Antibody variants against a bacterial nucleotidyltransferase domain protein

The target was a bacterial polymerase beta nucleotidyltransferase domain-containing protein.

Target sequence: MGGIVDLDKQLLEKIVNLILSHKKPEKVVLFGSRAEGSSKKTSDIDIAVFAKDWTSRDFNIVKNCLEEEIATPLKFDVVNFYGLTKESLKTNILKKGRVIYEA

Starting antibody Fv, numbered sequentially along each chain: VH: EVQLVESGGGLVQPGGSLRLSCAASGFTFSTKSMNWVRQAPGKGLEWVGEIEGKDDGYTTHYAESVKGRFTISRDDSKNSLYLQMNSLKTEDTAVYYCARLHIFPPPGGENEANMAPWGQGTTVTVSS VL: DIVMTQTPLSLSVTPGQPASISCKSSQSLLQSFGINFLNWVLQKPGQSPQRLIYEASKRASGVPDRFSGSGSGTDFTLKISRVEAEDVGVYYCMQDVESPTFGQGTKLEIK

Folding the sequences together gives this model.
């Protein structure tokens, strides 16, 4: 039960639309407990963005936009996939992540 | 230029010990999982073990054939990978390679496979 | 451990003719995004191994387009459309879903 994620479709669409309103990435991936079906009500929303031409400013703008525009008490964790150095996290994203947008 | 250079091979008697070294350059060594792979004369490639990078806590994993006898370590301040081999057996005779085997999608379309080098190898001979 | 099985273990090919090598894994190498964590590695005589193919089908930089990889899940194939003299060596498949494991190798020779 619950399938791949426990977030409703409207929320996912709003997340993607807010990201795209700023700048078009190559890919947006939901990861962590919400992608794996192990999330609780209080779990963060973990998002990996694949974007070769984004700067840290781009990621900060997007994170702030998501937190301000989406009516949820949950926290967003927005990471730059290409900036990650922890290989186990990169593997988890690639192995168990769920693509929610692809250019 | 990305390079891996192995050293420390030689002739050793069964039951002996030997320590191999691998010097890395041209990439950020501390965050990368590093591997030892060996090749016995006339045989195929055999994974020996790995050590994960700093951010993954330097966790090690070993092939069953070497577990308990071999220890992998690293010194990130020297960009160096090590293989301590104890209780050596004749079947440990091989060329030993250090390698970066795991690759991830690169930014900007660059091909990270070219950033996943193998060294030239160092020869270990275990013989009476 | 994921067991990698190659066939054939040896090939003898006339120059200009195609070659095909099969690799089967004991577990699926297909992960999220439809990515297969399957690599092909070539060891030319007297040289260190070099990666030819990653993600089952993507060529490493500098690898000629006569090399192509295909397959998904547990069944993979490396094809050389037109074998040349410099293609001699031993070809290995390797998985990197977890701690890497290699196939036994396929020795390619020229007739």

All structures and binding effects described here were predicted by computation, not measured.

The first trial made the swap VL S32E in CDR-L1. The serine lay against target K96 and hydrogen-bonded to the backbone of target K95 and G97. The change seemed to do little to predicted binding, so the start remained the working design. Glutamate kept the K96 contact but lost the hydrogen bonds, while VL F37 gained a contact with target L94 that may have offset the loss.

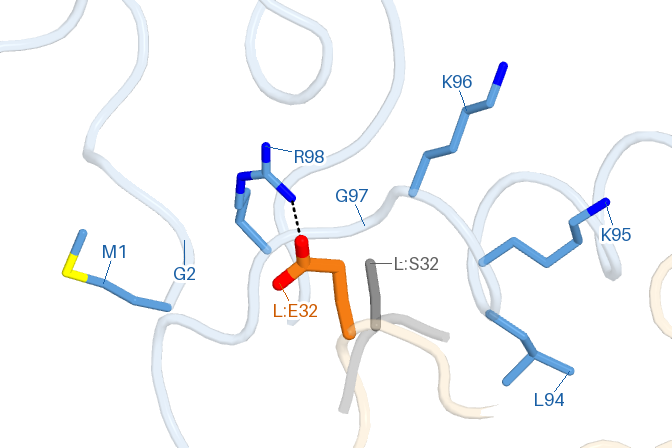
VL S32E near target K95, K96 and G97, with the old side chain gray, the new one orange and target residues blue. Here and below, any dashes link polar atoms that lie close in one sampled model; the text counts only contacts that most of the models share.

Trial 2 combined VH D56W in CDR-H2 with VH F104H in CDR-H3. The aspartate hydrogen-bonded to target S88 and the backbone of E87 and S88, and the phenylalanine rested on target E87, K90 and L94. The variant was predicted to bind less strongly than the working design and was dropped. It could not be placed reliably on the target, and either swap could have been responsible.

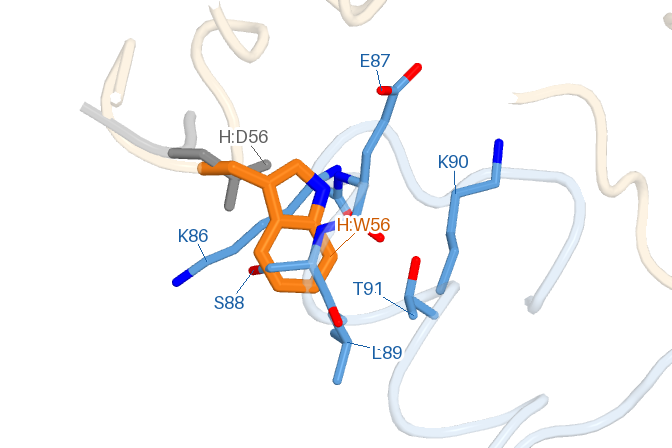
VH D56W, overlaid on the earlier design's pose, near target K86, E87 and S88.

Trial 3 made VH F104M alone, replacing the ring that met target E87, K90 and L94. With methionine there, the antibody was expected to be a weaker binder, and F104 stayed. The modelled pose was uncertain, but a flexible chain may cover this helical surface less well than a flat ring.

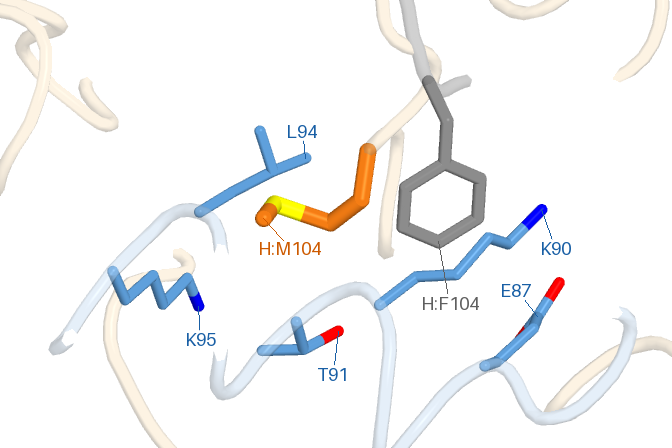
VH F104M beside target E87, K90 and L94.

Trial 4 made VL Q31D, where the glutamine leaned on target K95. The change seemed to hurt predicted binding and was not kept. No dependable pose emerged. Although an acid might be expected to suit a lysine, aspartate is short and may have given up contact with the lysine's carbon chain without reaching its charge.

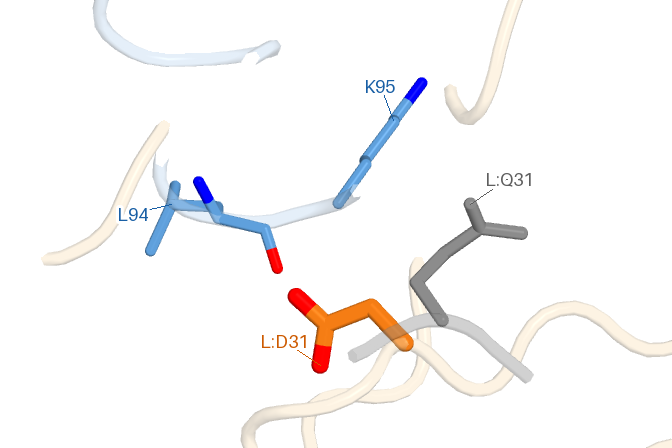
VL Q31D beside target L94 and K95.

Trial 5 made VH G108L in CDR-H3, where the glycine only grazed target K52. This variant was predicted to bind more strongly and became the working design. The leucine lay against target E26 and hydrogen-bonded to it through its own backbone, so the loop may have gained a foothold on that strand.

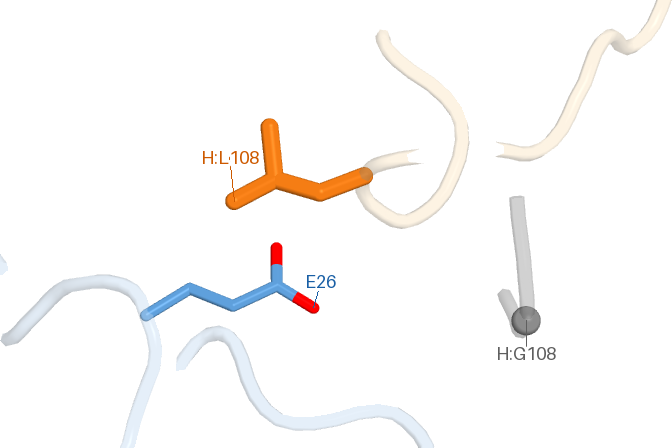
VH G108L near target E26, with the old binder overlaid on the new pose.

Trial 6 paired VH D55N with VH P105W. The aspartate hydrogen-bonded to target T85 and touched K86, while the proline sat against target F81 and L94. Carrying both swaps, the antibody was predicted to be a far weaker binder and was set aside. Its pose was unresolved. Tryptophan may have been too bulky for the proline's place, but the effects of the two swaps could not be separated.

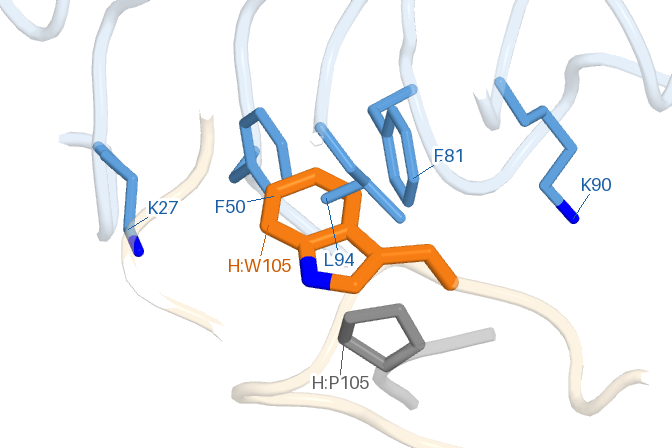
VH P105W, overlaid on the earlier design's pose, among target F50, F81 and L94.

Trial 7 made VH D56W by itself, removing the aspartate that bonded to target S88 and the backbone of E87 and S88. The change appeared to hurt predicted binding badly and was discarded. No reliable contacts could be assigned. Aspartate is well suited to accepting backbone hydrogen bonds at the start of a helix, a role that tryptophan presumably could not fill.

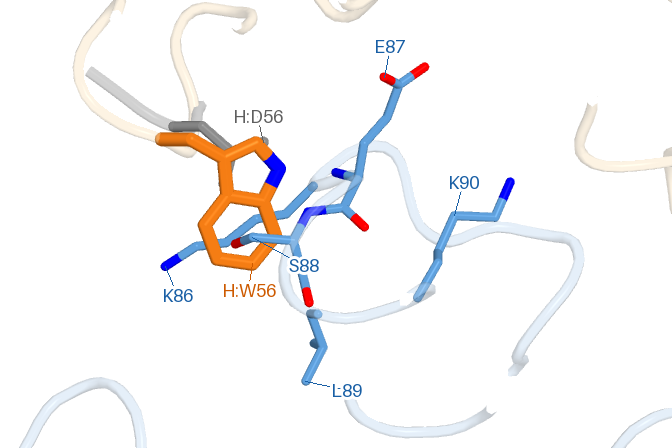
VH D56W, superimposed on the earlier design's pose, beside target K86 through K90.

Trial 8 made VH D56G, stripping away the same side chain from beside target E87 and S88. The variant was computed to bind far less strongly than the working design, which was retained. Again the pose was uncertain. Since glycine adds no bulk, the missing hydrogen bonds offered a better common explanation than crowding alone.

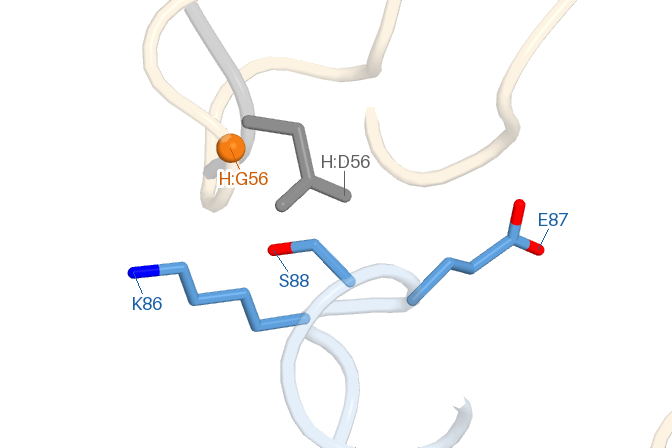
VH D56G beside target K86, E87 and S88.

Trial 9 made VL F33W, where the phenylalanine touched target K27, V29, F50, L94, G97 and V99. With tryptophan, predicted binding was about the same, and the swap was not adopted. The larger ring added a hydrogen bond to the backbone of target L94 but lost V29 and F50, plausibly an even trade.

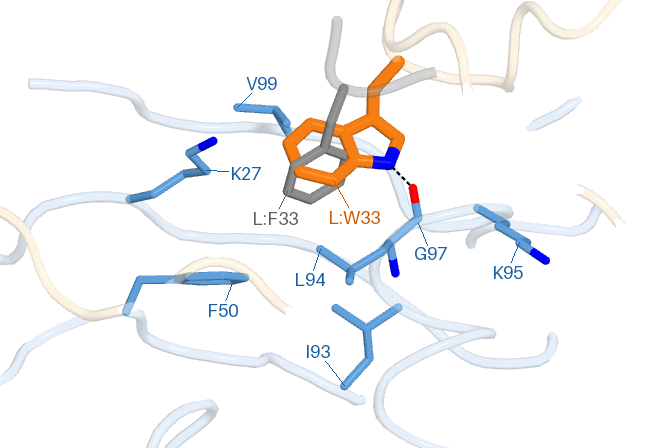
VL F33W among target K27, L94, G97 and V99.

Trial 10 made VH P106V at a CDR-H3 position that only brushed target Y82. The change seemed to make little difference to modelled binding, and the working design kept its proline. Valine touched Y82 just as lightly, which probably left little to gain or lose.

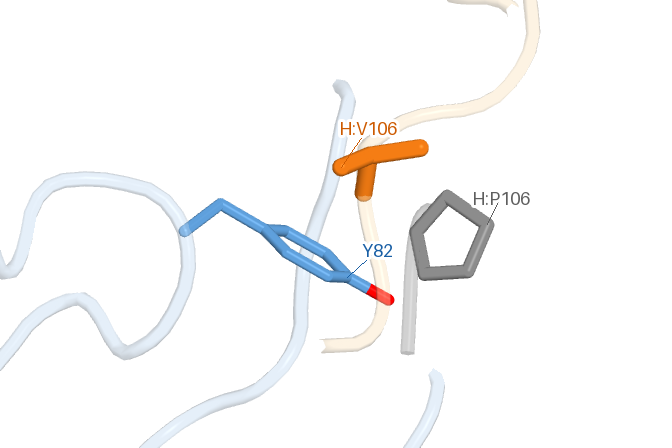
VH P106V beside target Y82.

Trial 11 made VH P105M, replacing the proline that rested on target F81 and L94. The variant was predicted to bind far less strongly and was dropped. It had no trustworthy pose. Methionine is also nonpolar, so the proline's compact shape or its restraint of the loop probably mattered beyond hydrophobicity.

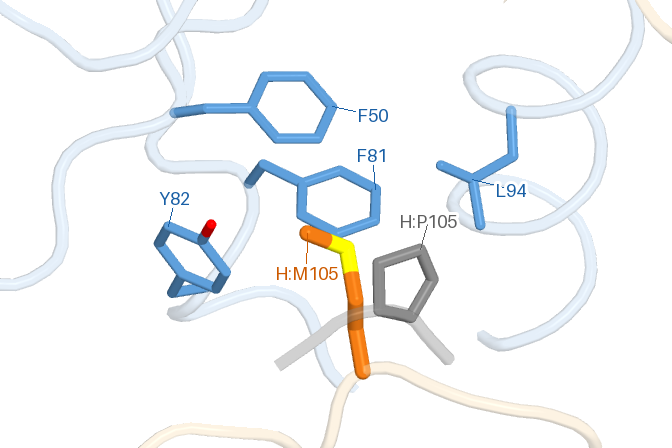
VH P105M among target F50, F81, Y82 and L94.

Trial 12 made VH D56P, again at the aspartate bonded to target E87 and S88. Carrying proline, the antibody was expected to be a far weaker binder, so D56 stayed. The complex could not be modelled with confidence. Like tryptophan and glycine, proline lacks the carboxylate, which was likely the shared problem.

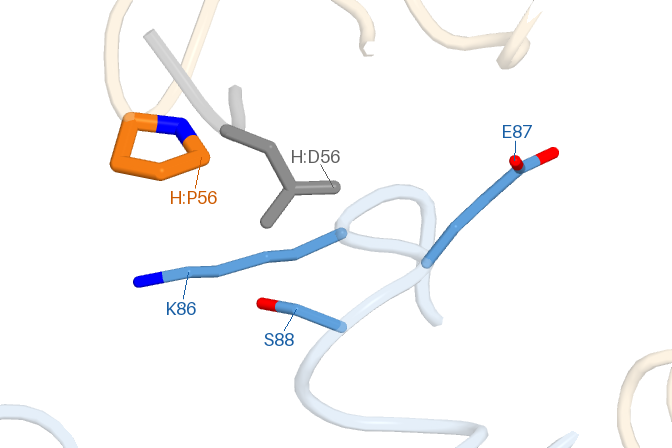
VH D56P, overlaid on the earlier design's pose, near target K86, E87 and S88.

Trial 13 made VL Q31M at the glutamine lying against target K95. The change seemed to help predicted binding and entered the working design. Methionine kept that contact and also reached target L94. Together with the aspartate result, this suggested that a long, nonpolar side chain suited the leucine and the carbon stem of the lysine.

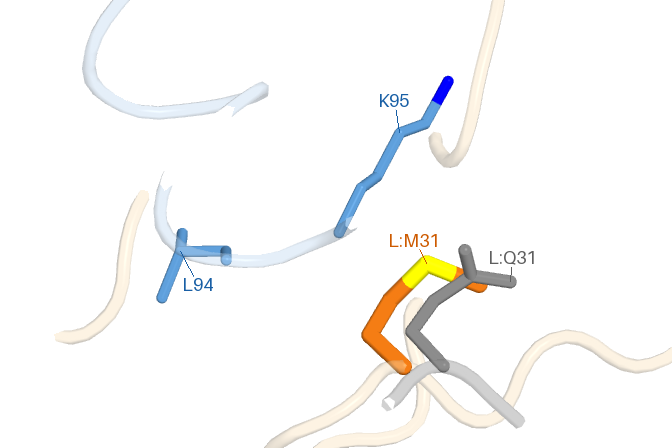
VL Q31M beside target L94 and K95.

Trial 14 made VL F33L, where the ring now touched target K27, L94 and V99. The variant was computed to bind more strongly than the working design and replaced it. Leucine settled against target V29, I93, L94, G97 and V99, and its smaller, branched shape may have fitted this hydrophobic patch better than either aromatic ring. Nearby, VL S32 gained contact with target K96 and a hydrogen bond to its backbone, and VL F37 met target K95. In exchange, VL S32 lost a backbone bond with target L94, and VH F104 lost touch with target T91.

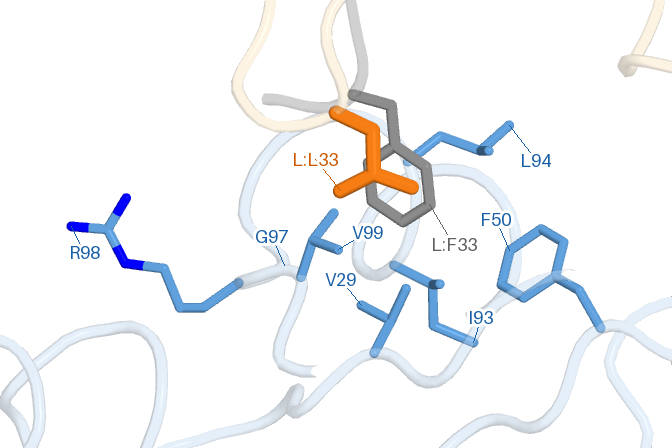
VL F33L among target V29, I93, L94, G97 and V99.

Trial 15 combined VH H102R with VH P106V. The histidine had no lasting contact with the target, and the proline skimmed target Y82. With this pair, predicted binding was much like that of the working design, and neither swap was taken up. Arginine only just reached target E87 and T91, valine remained marginal at Y82, and the backbone of VL D96 lost a hydrogen bond to target K95. The added contacts were perhaps too slight to yield a net gain.

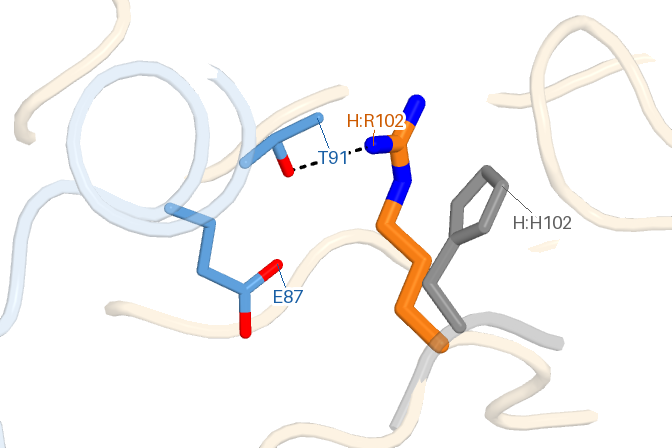
VH H102R near target E87 and T91.

Trial 16 combined VH P106V with VH L108G, restoring the starting glycine. The proline lightly touched target Y82, while the leucine lay against target E26 and made a backbone hydrogen bond to it. The pair seemed to help predicted binding, and both swaps were carried forward. Valine still only brushed Y82, and glycine grazed target E26 and K52, so the contacts did not explain the gain. P106V alone had been neutral and L108 had earlier been favored, which hinted that these positions depended on each other or on the intervening VL swaps.

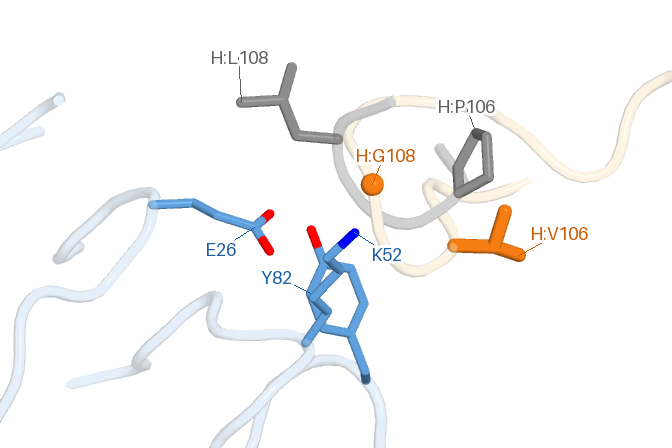
VH L108G and VH P106V near target E26, K52 and Y82.

Trial 17 made VH P105F at the proline seated on target F81 and L94. The variant was predicted to bind far less strongly, and the working design stood. Phenylalanine held no consistent contact with the target. VH V106 came to rest on target Y82 and VH P107 lost target K52, suggesting that the loop had shifted without its proline.

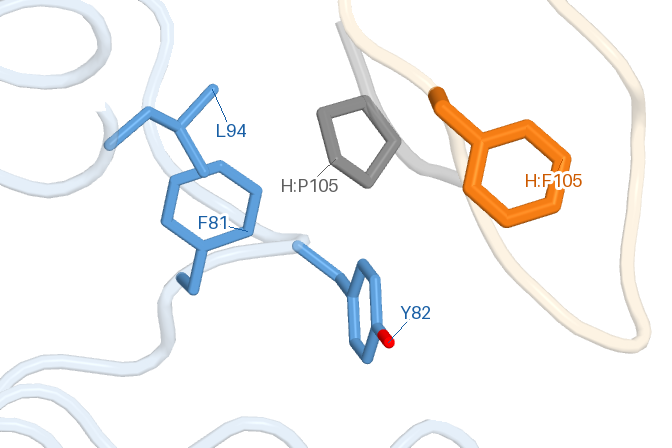
VH P105F near target F81, Y82 and L94.

The best design overall came from trial 16 and was predicted to bind far better than the start, with a confidently modelled interface. It differed from the start by VH P106V, VL Q31M and VL F33L.

Final sequence: VH: EVQLVESGGGLVQPGGSLRLSCAASGFTFSTKSMNWVRQAPGKGLEWVGEIEGKDDGYTTHYAESVKGRFTISRDDSKNSLYLQMNSLKTEDTAVYYCARLHIFPVPGGENEANMAPWGQGTTVTVSS VL: DIVMTQTPLSLSVTPGQPASISCKSSQSLLMSLGINFLNWVLQKPGQSPQRLIYEASKRASGVPDRFSGSGSGTDFTLKISRVEAEDVGVYYCMQDVESPTFGQGTKLEIK

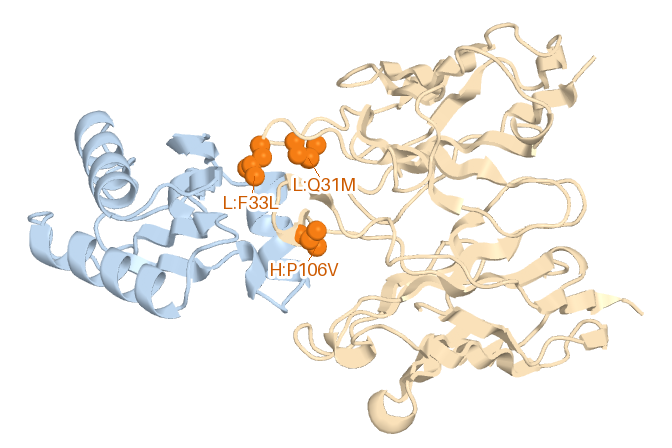
The whole final complex, with the target pale blue, the binder pale orange and the side chains that differ from the start as orange spheres.

The predictions favored a binder that held the target helix from E87 to K96 with hydrogen bonds at its ends and nonpolar contacts along its side. At the E87 end, they favored aspartate at VH 56, accompanied by hydrogen bonds from VH S33 to target E87 and from VH D55 to target T85, neither of which was tested alone. Along the helix, they preferred phenylalanine at VH 104 and a compact proline at VH 105, both against target L94. At the far end, they favored a long, nonpolar methionine at VL 31 beside target K95, and leucine at VL 33 in the patch around target V29, I93 and V99. VL S32 bonded to the target backbone there, although glutamate was tolerated.

The predictions argued most strongly against replacing VH D56 or VH P105, and also against methionine at VH 104 and aspartate at VL 31. Extra bulk at VL 33 brought no computed benefit. VH V106 and G108 were favored as a pair in the final setting, without a clear structural reason.